Antibody Fv variants against Cas2

Target, the CRISPR-associated endoribonuclease Cas2 from Actinomycetes: MATLTVIAAYDVREDDRRARLAALLQAYGDRVQKSVFVMMLEEEELEELRGHVGRIIDPKTDSFLVYRQCSPCWDKQLTVGQARTPSPVRYWAVF

Starting Fv, numbered sequentially along each chain (H: heavy, L: light; target residues have no prefix): VH: QVQLVQSGAEVKKPGASVKVSCKASGYTGTPALMHWVRQAPGQGLEWMGYISTTSGHTKYAQNFQDRVTMTRDTSISTAYMELSRLRSDDTAVYYCARTEINDYSNEQIEYWGQGTTVTVSS VL: DIVMSQSPSSLSASVGDRVTITCKSSQSLFFSDYNANLLAWYQQKPGKSPKLLIYWASNRASGVPDRFSGSGSGTDFTLTISSLQPEDFATYYCQQQYNGYTFGQGTKLEIK

Computed backbone of the complex, before any changes:
Amino acid sequence: MATLTVIAAYDVREDDRRARLAALLQAYGDRVQKSVFVMMLEEEELEELRGHVGRIIDPKTDSFLVYRQCSPCWDKQLTVGQARTPSPVRYWAVF
Amino acid sequence: QVQLVQSGAEVKKPGASVKVSCKASGYTGTPALMHWVRQAPGQGLEWMGYISTTSGHTKYAQNFQDRVTMTRDTSISTAYMELSRLRSDDTAVYYCARTEINDYSNEQIEYWGQGTTVTVSS
Amino acid sequence: DIVMSQSPSSLSASVGDRVTITCKSSQSLFFSDYNANLLAWYQQKPGKSPKLLIYWASNRASGVPDRFSGSGSGTDFTLTISSLQPEDFATYYCQQQYNGYTFGQGTKLEIK
């Protein structure tokens, strides 16, 4: 199964739900900025994660976004300041 | 409620590798991080990294990034830490430790293994 | 990696004394999504695995006596033992949990 690089971002108003979501995402990937995680998941894992997220968020007030990135596109990322990407061999800090 | 039992002591020569196992028993169905922490004789605790028991996602401390590999086998609830290119200053007690991720946890290390002594000598 | 510095490296004290151990991180440990400073304190006795005392800078772990307290925020943190008992002579570690799980170098607390 192919591994996907995904970027997940969330906007969760309520403190308890936000903390639970951040803790969940730590088991799947690395926090790269406030409310932003990078994960390397198989499709099945992404679907499992979506289920877990659905049990945490309130769909009326919260948002959870997932962007799927190809490996070559990920390798071209730009980071500035304190932003850091995970240290897998296929993507690195750039320029 | 969870118990962590590690593999037995190892004696290795410089340049070899060591693979330490950590078997979890009790209820282990929740998402968790399995940490590896070592302590050289008379020295402090040194965090090496963790592996997610659910996804296999790893995060390594910078000092170990190029020599450590953490894996797990979910079918037997066992995590592994392999440290390569051993040298005498890798002589230490190696602990596994577990953080549970669930609705009721505070995401702290709650359980520690008994430790595995690894001795690296010529 | 976040660098953790503890002070002092060792300390001699008597039963009944008030003891303060400090810990400084190279960057802020406040994580807004948890609304908490991600700093823990551990106790370790010789030959034993570490025991969690304090999490998120100031919360006592279950079963930890109330003579142990934690305080601080951002980069500066303190563990206080208000009245030392014989069983408190041990080594104490702070640990940041903001990025990775790195420990301070430890503070050995010895009987005077």
């Amino acid at each position: 199964m192919a591994t996907l690089t995904v970027i997940a971002a969330y906007d969760v108003r309520e403190d308890d739900r936000r903390a639970r979501l951040a803790a969940l995402l730590q088991a799947y990937g690395d926090r790269v900025q406030k409310s932003v995680f990078v994960m390397m998941l198989e499709e099945e894992e992404l679907e499992e994660l979506r289920g877990h997220v659905g049990r945490i968020i309130d769909p009326k007030t919260d948002s959870f976004l997932v962007y799927r990135q190809c490996s070559p596109c990920w390798d071209k990322q730009l980071t500035v300041g304190q932003a850091r990407t995970p240290s897998p061999v296929r993507y690195w800090a750039v320029f | 409620q969870v118990q962590l039992v590690q593999s037995g002591a190892e004696v290795k020569k410089p340049g070899a590798s060591v693979k330490v196992s950590c078997k979890a028993s009790g209820y282990t169905g929740t998402p968790a991080l399995m940490h590896w922490v070592r302590q050289a004789p008379g020295q402090g605790l040194e965090w090496m990294g963790y592996i997610s028991t659910t996804s296999g996602h790893t995060k390594y401390a910078q000092n170990f990034q190029d020599r450590v590999t953490m894996t797990r086998d979910t079918s037997i609830s066992t995590a592994y830490m392999e440290l390569s290119r051993l040298r005498s200053d890798d002589t230490a007690v190696y602990y596994c430790a577990r953080t549970e991720i669930n609705d009721y946890s505070n995401e702290q290390i709650e359980y520690w293994g008994q430790g595995t002594t690894v001795t690296v000598s010529s | 990696d976040i660098v953790m510095s503890q002070s002092p490296s060792s300390l001699s004290a008597s039963v009944g004394d008030r003891v303060t151990i400090t810990c400084k991180s190279s960057q802020s440990l406040f994580f807004s999504d948890y609304n908490a400073n991600l700093l823990a304190w551990y106790q370790q006795k010789p030959g034993k695995s570490p025991k969690l005392l304090i999490y998120w800078a100031s919360n006592r772990a279950s079963g930890v006596p109330d003579r142990f307290s934690g305080s601080g925020s951002g980069t500066d943190f303190t563990l206080t033992i208000s009245s030392l008992q014989p069983e408190d002579f041990a080594t104490y570690y702070c640990q940041q949990q903001y990025n990775g799980y790195t420990f301070g170098q430890g503070t050995k607390l010895e009987i005077k």

All structures and outcomes here were predicted by computation, and none was checked by experiment.

Mutant 1. L:Y34W was predicted to weaken binding relative to the starting design, which remained the reference. In CDR-L1, L:Tyr34 had rested on the target's helical Ala19, Ala22 and Ala23. The larger indole may have fitted that surface poorly, but the mutant had no reliable pose in which to check this.

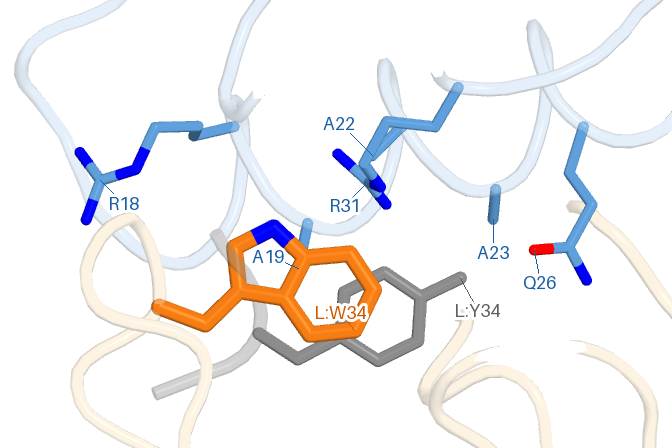
L:Y34W near Ala19, Ala22 and Ala23, with the old side chain gray, the new one orange and target residues blue. Here and below, any dashes link polar atoms that lie close in one sampled model; only those that persist from model to model count as bonds in the text.

Mutant 2. H:T54P + L:F31D was far superior by the score and became the reference. H:Pro54, in CDR-H2, lay against Tyr28 as the threonine had. L:Phe31 had leaned on Ala22 and Arg31, whereas L:Asp31 formed a salt bridge with Arg31. Nearby, L:Asp33 also paired with Arg31 and touched Ala22 but lost its hydrogen bond to Ser35, while L:Asn35 gained one to Asp15. Charge complementarity around Arg31 plausibly helped, although neither swap was tried alone.

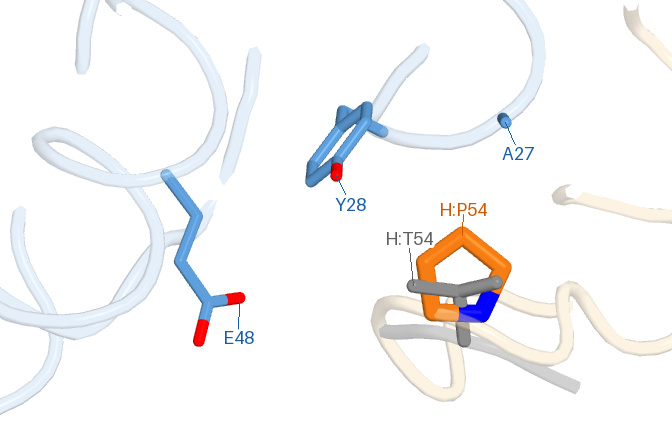
H:T54P beside target Ala27, Tyr28 and Glu48.

Mutant 3. L:D31Y + L:Y101L was predicted to weaken binding greatly. The swaps removed the carboxylate facing Arg31 and the CDR-L3 tyrosine that had hydrogen-bonded to Gln26. Neither replacement could reproduce the old chemistry, but the complex was too uncertain to show new contacts or which loss mattered.

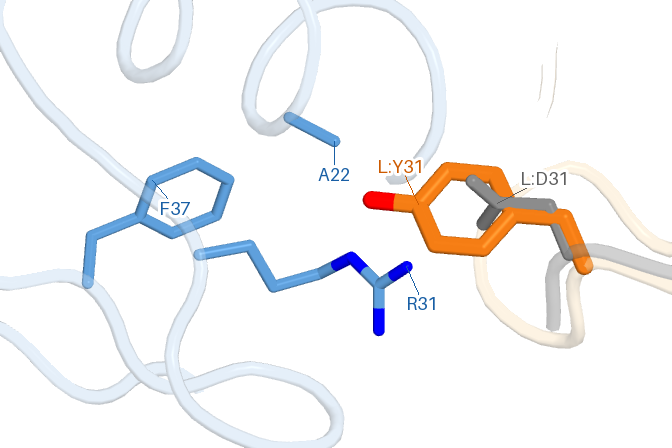
L:D31Y with target Ala22, Arg31 and Phe37.

Mutant 4. By the score, H:H57W + L:D31Q was far inferior. H:Trp57 kept the histidine's packing against Tyr28 and Gly29 and its hydrogen bond to Asp30, and reached Met40 and Pro86, but lost the bond to the Gly29 backbone. Neutral L:Gln31 only grazed Arg31, and H:Leu33 left Ala27. Losing the salt bridge may have outweighed the added contacts, which included new ones with Arg18 and Arg20.

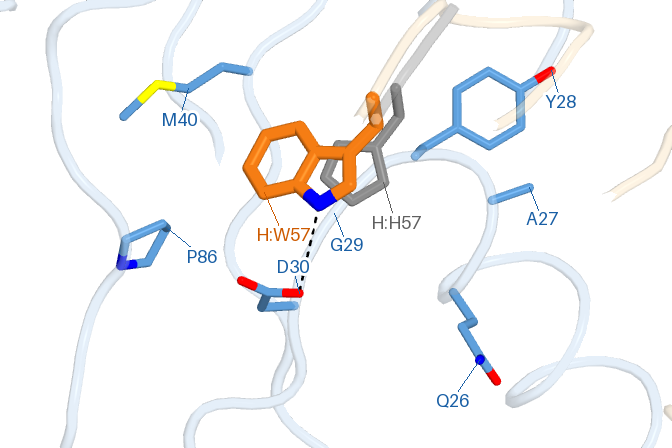
H:H57W among target Tyr28, Gly29, Asp30, Met40 and Pro86.

Mutant 5. H:S55V + L:S32T + L:Y101V was predicted to strengthen binding and was carried forward as the reference. H:Val55 gave up the serine's hydrogen bond to the Ala27 backbone but extended its packing from Tyr28 to Leu41 and Glu45, a partly nonpolar patch that probably suited valine. L:Thr32 kept the backbone hydrogen bond to Arg18, while L:Val101 lost touch with Gln26. Elsewhere, H:Pro54 gained contact with Ala27, and H:Lys59 lost its salt bridge to Asp30.

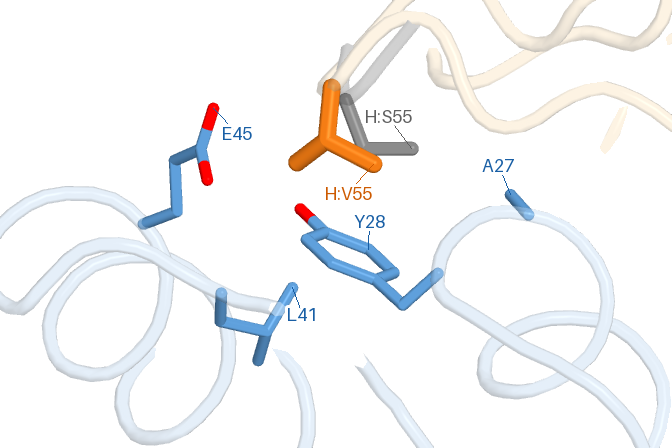
H:S55V next to target Ala27, Tyr28, Leu41 and Glu45.

Mutant 6. H:V55I + L:D31G was inferior by the score. H:Ile55 touched the same residues as valine, whereas L:Gly31 had no side chain to pair with Arg31. L:Tyr34 also lost a hydrogen bond to the Ala23 backbone, although H:Pro31 picked up Leu24. The missing salt bridge seemed the likeliest cost.

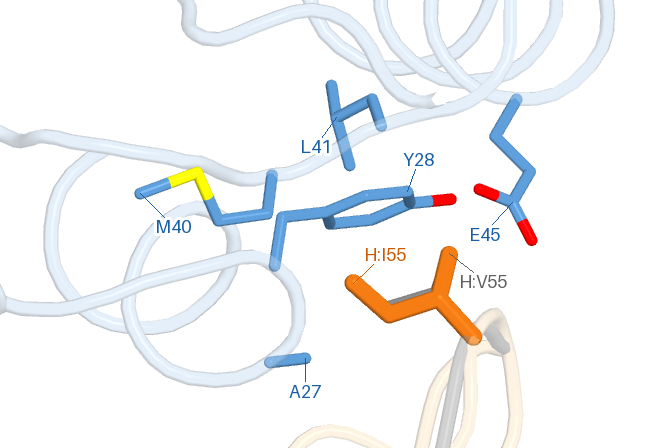
H:V55I with target Tyr28, Leu41 and Glu45.

Mutant 7. Much weaker binding was predicted for H:P54Y + L:D31E. H:Tyr54 stayed on Tyr28 and exchanged Ala27 for Glu48, L:Glu31 retained the Arg31 salt bridge, and L:Tyr34 lost its bond to the Ala23 backbone. These modest changes did not explain so large a drop. Extra bulk at either site may have been unfavorable, and preserving the charge pair was not enough.

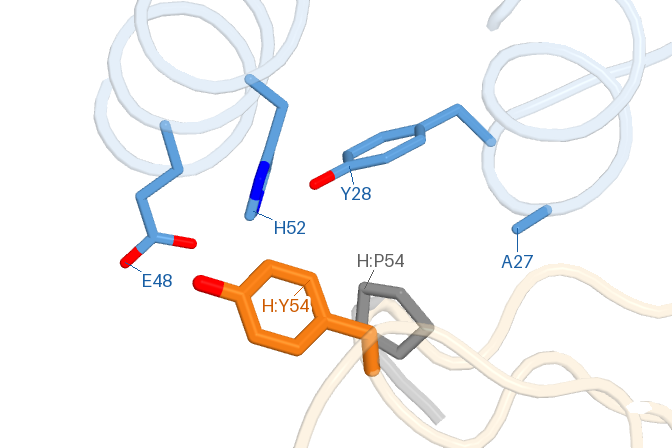
H:P54Y near target Ala27, Tyr28, Glu48 and His52.

Mutant 8. H:P31D + L:D33Y + L:Y34I scored as far inferior, and the pose shifted. H:Asp31 only brushed Tyr28 and His52, where proline had packed against His52. L:Tyr33 hydrogen-bonded to the Tyr10 and Val12 backbones and reached Lys34 and Ser35, but forfeited the aspartate's salt bridge to Arg31. L:Ile34 kept only Ala19 of the alanine patch, and L:Thr32 lost its bond to Arg18. The new contacts apparently did not make up for the disturbed CDR-L1 fit.

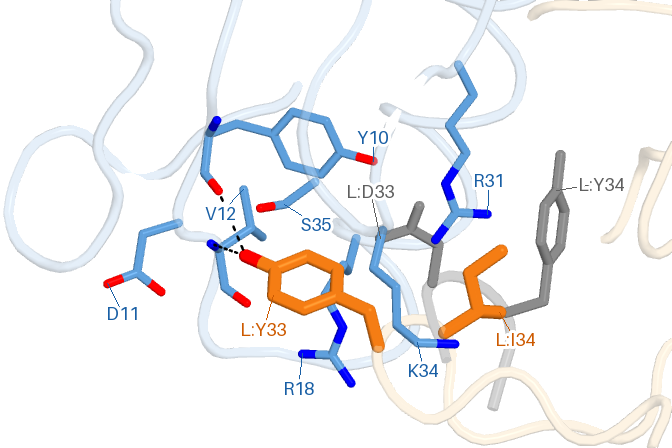
L:D33Y + L:Y34I with target Tyr10, Val12, Arg18, Arg31, Lys34 and Ser35.

Mutant 9. H:Y50S + L:D33W was predicted to weaken binding sharply. H:Tyr50 had only skimmed Gln26, whereas L:Asp33 had been nestled among Tyr10, Arg18, Ala19, Ala22 and Arg31. A bulky, uncharged indole in that largely polar site was the more probable problem, although the mutant could not be placed with confidence.

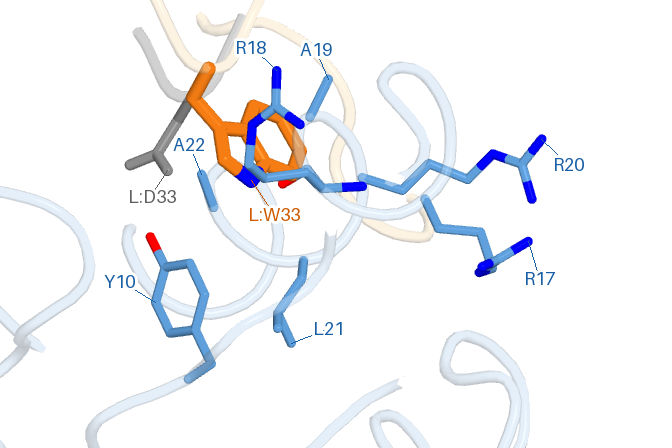
L:D33W laid onto the reference pose, near target Tyr10, Arg18, Ala19 and Ala22.

Mutant 10. H:L33Y + L:D31I + L:D33I was far inferior by the score. The isoleucines removed both negative charges facing Arg31, and tyrosine enlarged a CDR-H1 residue that had sat against Gln26 and Ala27. No dependable pose emerged, so any role for the unpaired arginine remained an inference.

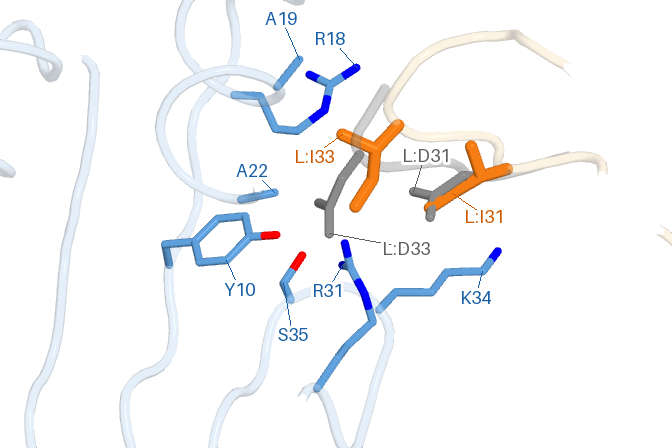
L:D31I + L:D33I around target Tyr10, Arg18, Ala22 and Arg31.

Mutant 11. For L:Y34E + L:N35Y, the prediction was weaker binding. L:Glu34 retained Ala19 but lost Ala22 and Ala23, and L:Tyr35 touched Asp15 without the asparagine's hydrogen bond. The backbone bond between L:Asp33 and Ala19 also disappeared. A carboxylate was probably a poor cover for alanine methyl groups, though either swap could have contributed.

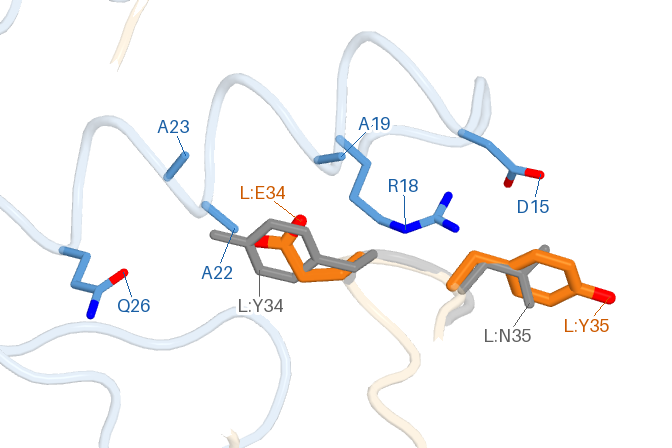
L:Y34E + L:N35Y beside target Asp15, Ala19, Ala22 and Ala23.

Mutant 12. H:H57E + H:I101W + L:T32W came out far inferior by the score. H:Glu57 lost the histidine's hydrogen bonds and put negative charge close to Asp30, which probably caused repulsion. H:Trp101 contacted Leu24 and Ile56 instead of Ala23, while L:Trp32 kept the backbone bond to Arg18 and added Lys34. The pose also moved, making the effects hard to separate.

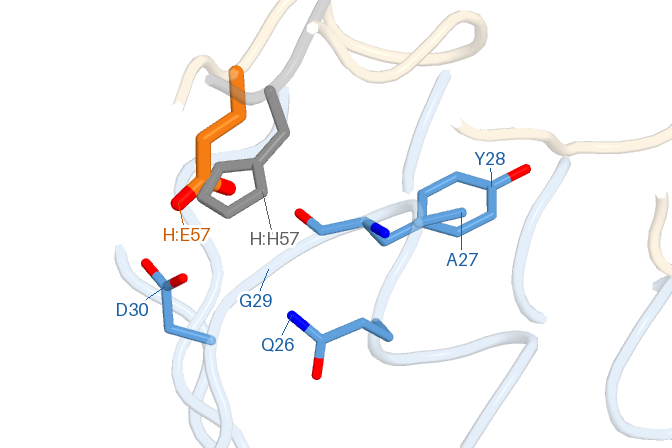
H:H57E with target Tyr28, Gly29 and Asp30.

Mutant 13. H:D103L was predicted to strengthen binding and became the reference. This CDR-H3 aspartate had formed a salt bridge with Arg20. Leucine instead hydrogen-bonded to Arg20 through its backbone and settled against Leu24, His52, Arg55 and Ile56. H:Tyr104 gained contact with Arg55, and H:Asn106 bonded to the Asp16 and Arg20 backbones, while H:Glu107 left Ala23 and L:Asp33 loosened around Arg18 and Ala19. Covering nonpolar helix surface appeared to be worth more than this charge pair.

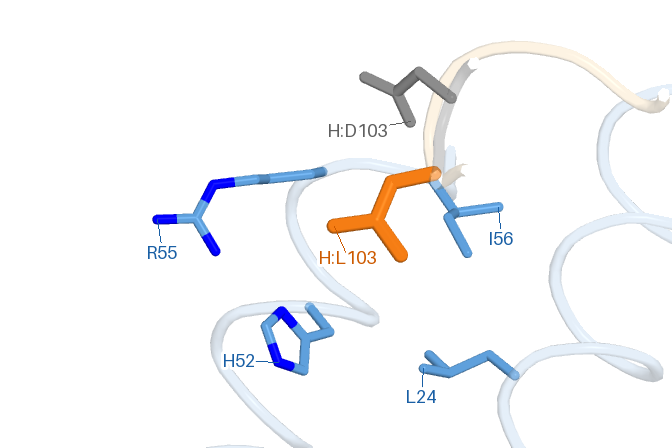
H:D103L near target Leu24, His52, Arg55 and Ile56, with the old binder laid onto the new pose.

Mutant 14. L:T32S left predicted binding about unchanged, and the reference kept threonine. Serine lost the contact with Lys34 but preserved the hydrogen bond to Arg18. That bond came from the binder's backbone, which may explain why the side chain mattered little.

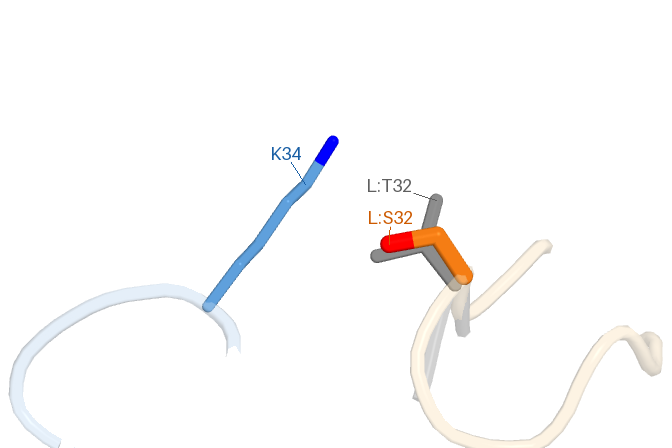
L:T32S beside target Lys34.

Mutant 15. H:P54N + H:Y104D + L:Y98L was roughly level by the score and was not retained. H:Asn54 stayed against Tyr28 and traded the Ala27 contact for a hydrogen bond to that tyrosine. H:Asp104 replaced packing against Arg55 with a salt bridge, and L:Leu98, like the tyrosine, hardly reached Arg31. The exchanges may have been individually neutral or may have offset one another.

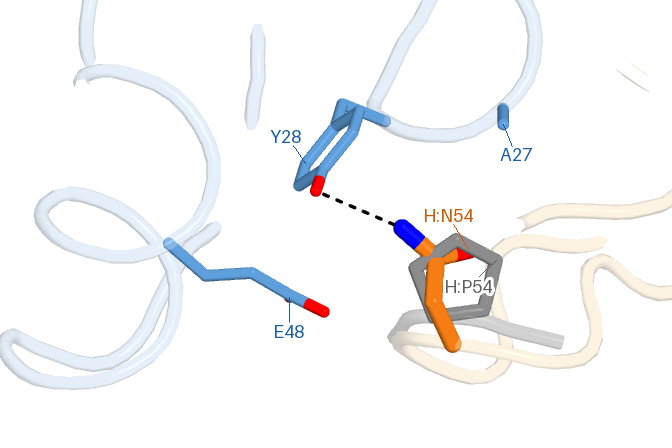
H:P54N with target Ala27, Tyr28 and Glu48.

Mutant 16. L:V101Y made no appreciable difference to predicted binding, so the reference stood. Tyrosine packed against Gln26 and restored the hydrogen bond, where valine had made no lasting contact. Together with mutant 14, this suggested that H:S55V had supplied the gain in mutant 5, although both reversions were made in a later background.

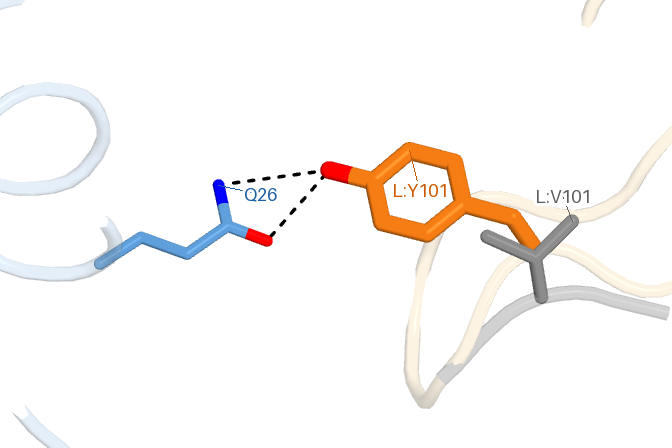
L:V101Y next to target Gln26.

Mutant 17. H:P31N + H:Y104D + L:T32W scored about the same as the reference and was set aside. H:Asn31 hydrogen-bonded to His52 in place of proline's packing, and H:Asp104 again paired with Arg55. L:Trp32 kept its backbone bond and lay against Arg18 as well as Lys34. Its tolerance here hinted that the heavy-chain swaps had caused the drop in mutant 12.

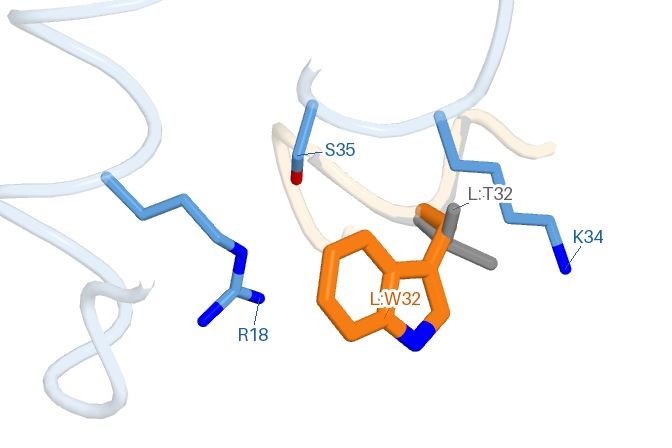
L:T32W among target Arg18, Lys34 and Ser35.

The best design was mutant 13, which carried H:T54P + H:S55V + H:D103L + L:F31D + L:S32T + L:Y101V. It was far superior to the start by the score, and its interface was predicted with confidence.

Final sequence: VH: QVQLVQSGAEVKKPGASVKVSCKASGYTGTPALMHWVRQAPGQGLEWMGYISTPVGHTKYAQNFQDRVTMTRDTSISTAYMELSRLRSDDTAVYYCARTEINLYSNEQIEYWGQGTTVTVSS VL: DIVMSQSPSSLSASVGDRVTITCKSSQSLFDTDYNANLLAWYQQKPGKSPKLLIYWASNRASGVPDRFSGSGSGTDFTLTISSLQPEDFATYYCQQQYNGVTFGQGTKLEIK

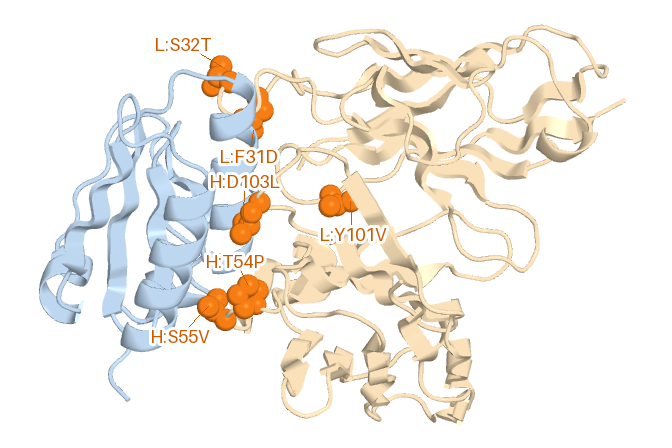
The final complex, with the target pale blue, the binder pale orange and side chains that differ from the start as orange spheres.

In CDR-L1, the predictions favored short acidic side chains, L:Asp31 and L:Asp33, facing Arg31, with L:Tyr34 over the alanine patch and L:Asn35 bonded to Asp15. In the heavy chain, they favored aliphatic side chains on nonpolar surface: H:Leu103 by Leu24 and Ile56, the only gain isolated by a single swap, and probably H:Val55 by Tyr28 and Leu41. The better designs also had a compact residue at H:54 against Tyr28 and kept H:His57 bonded to Gly29 and Asp30. Positions L:32, L:98, L:101, H:31 and H:104 appeared tolerant of the replacements in mutants 14 to 17.

The predictions argued against replacing either CDR-L1 aspartate, exchanging L:Tyr34 even for a larger ring, or placing an acid beside Asp30, although most of that evidence came from combined swaps. Additional contacts alone did not reliably strengthen predicted binding.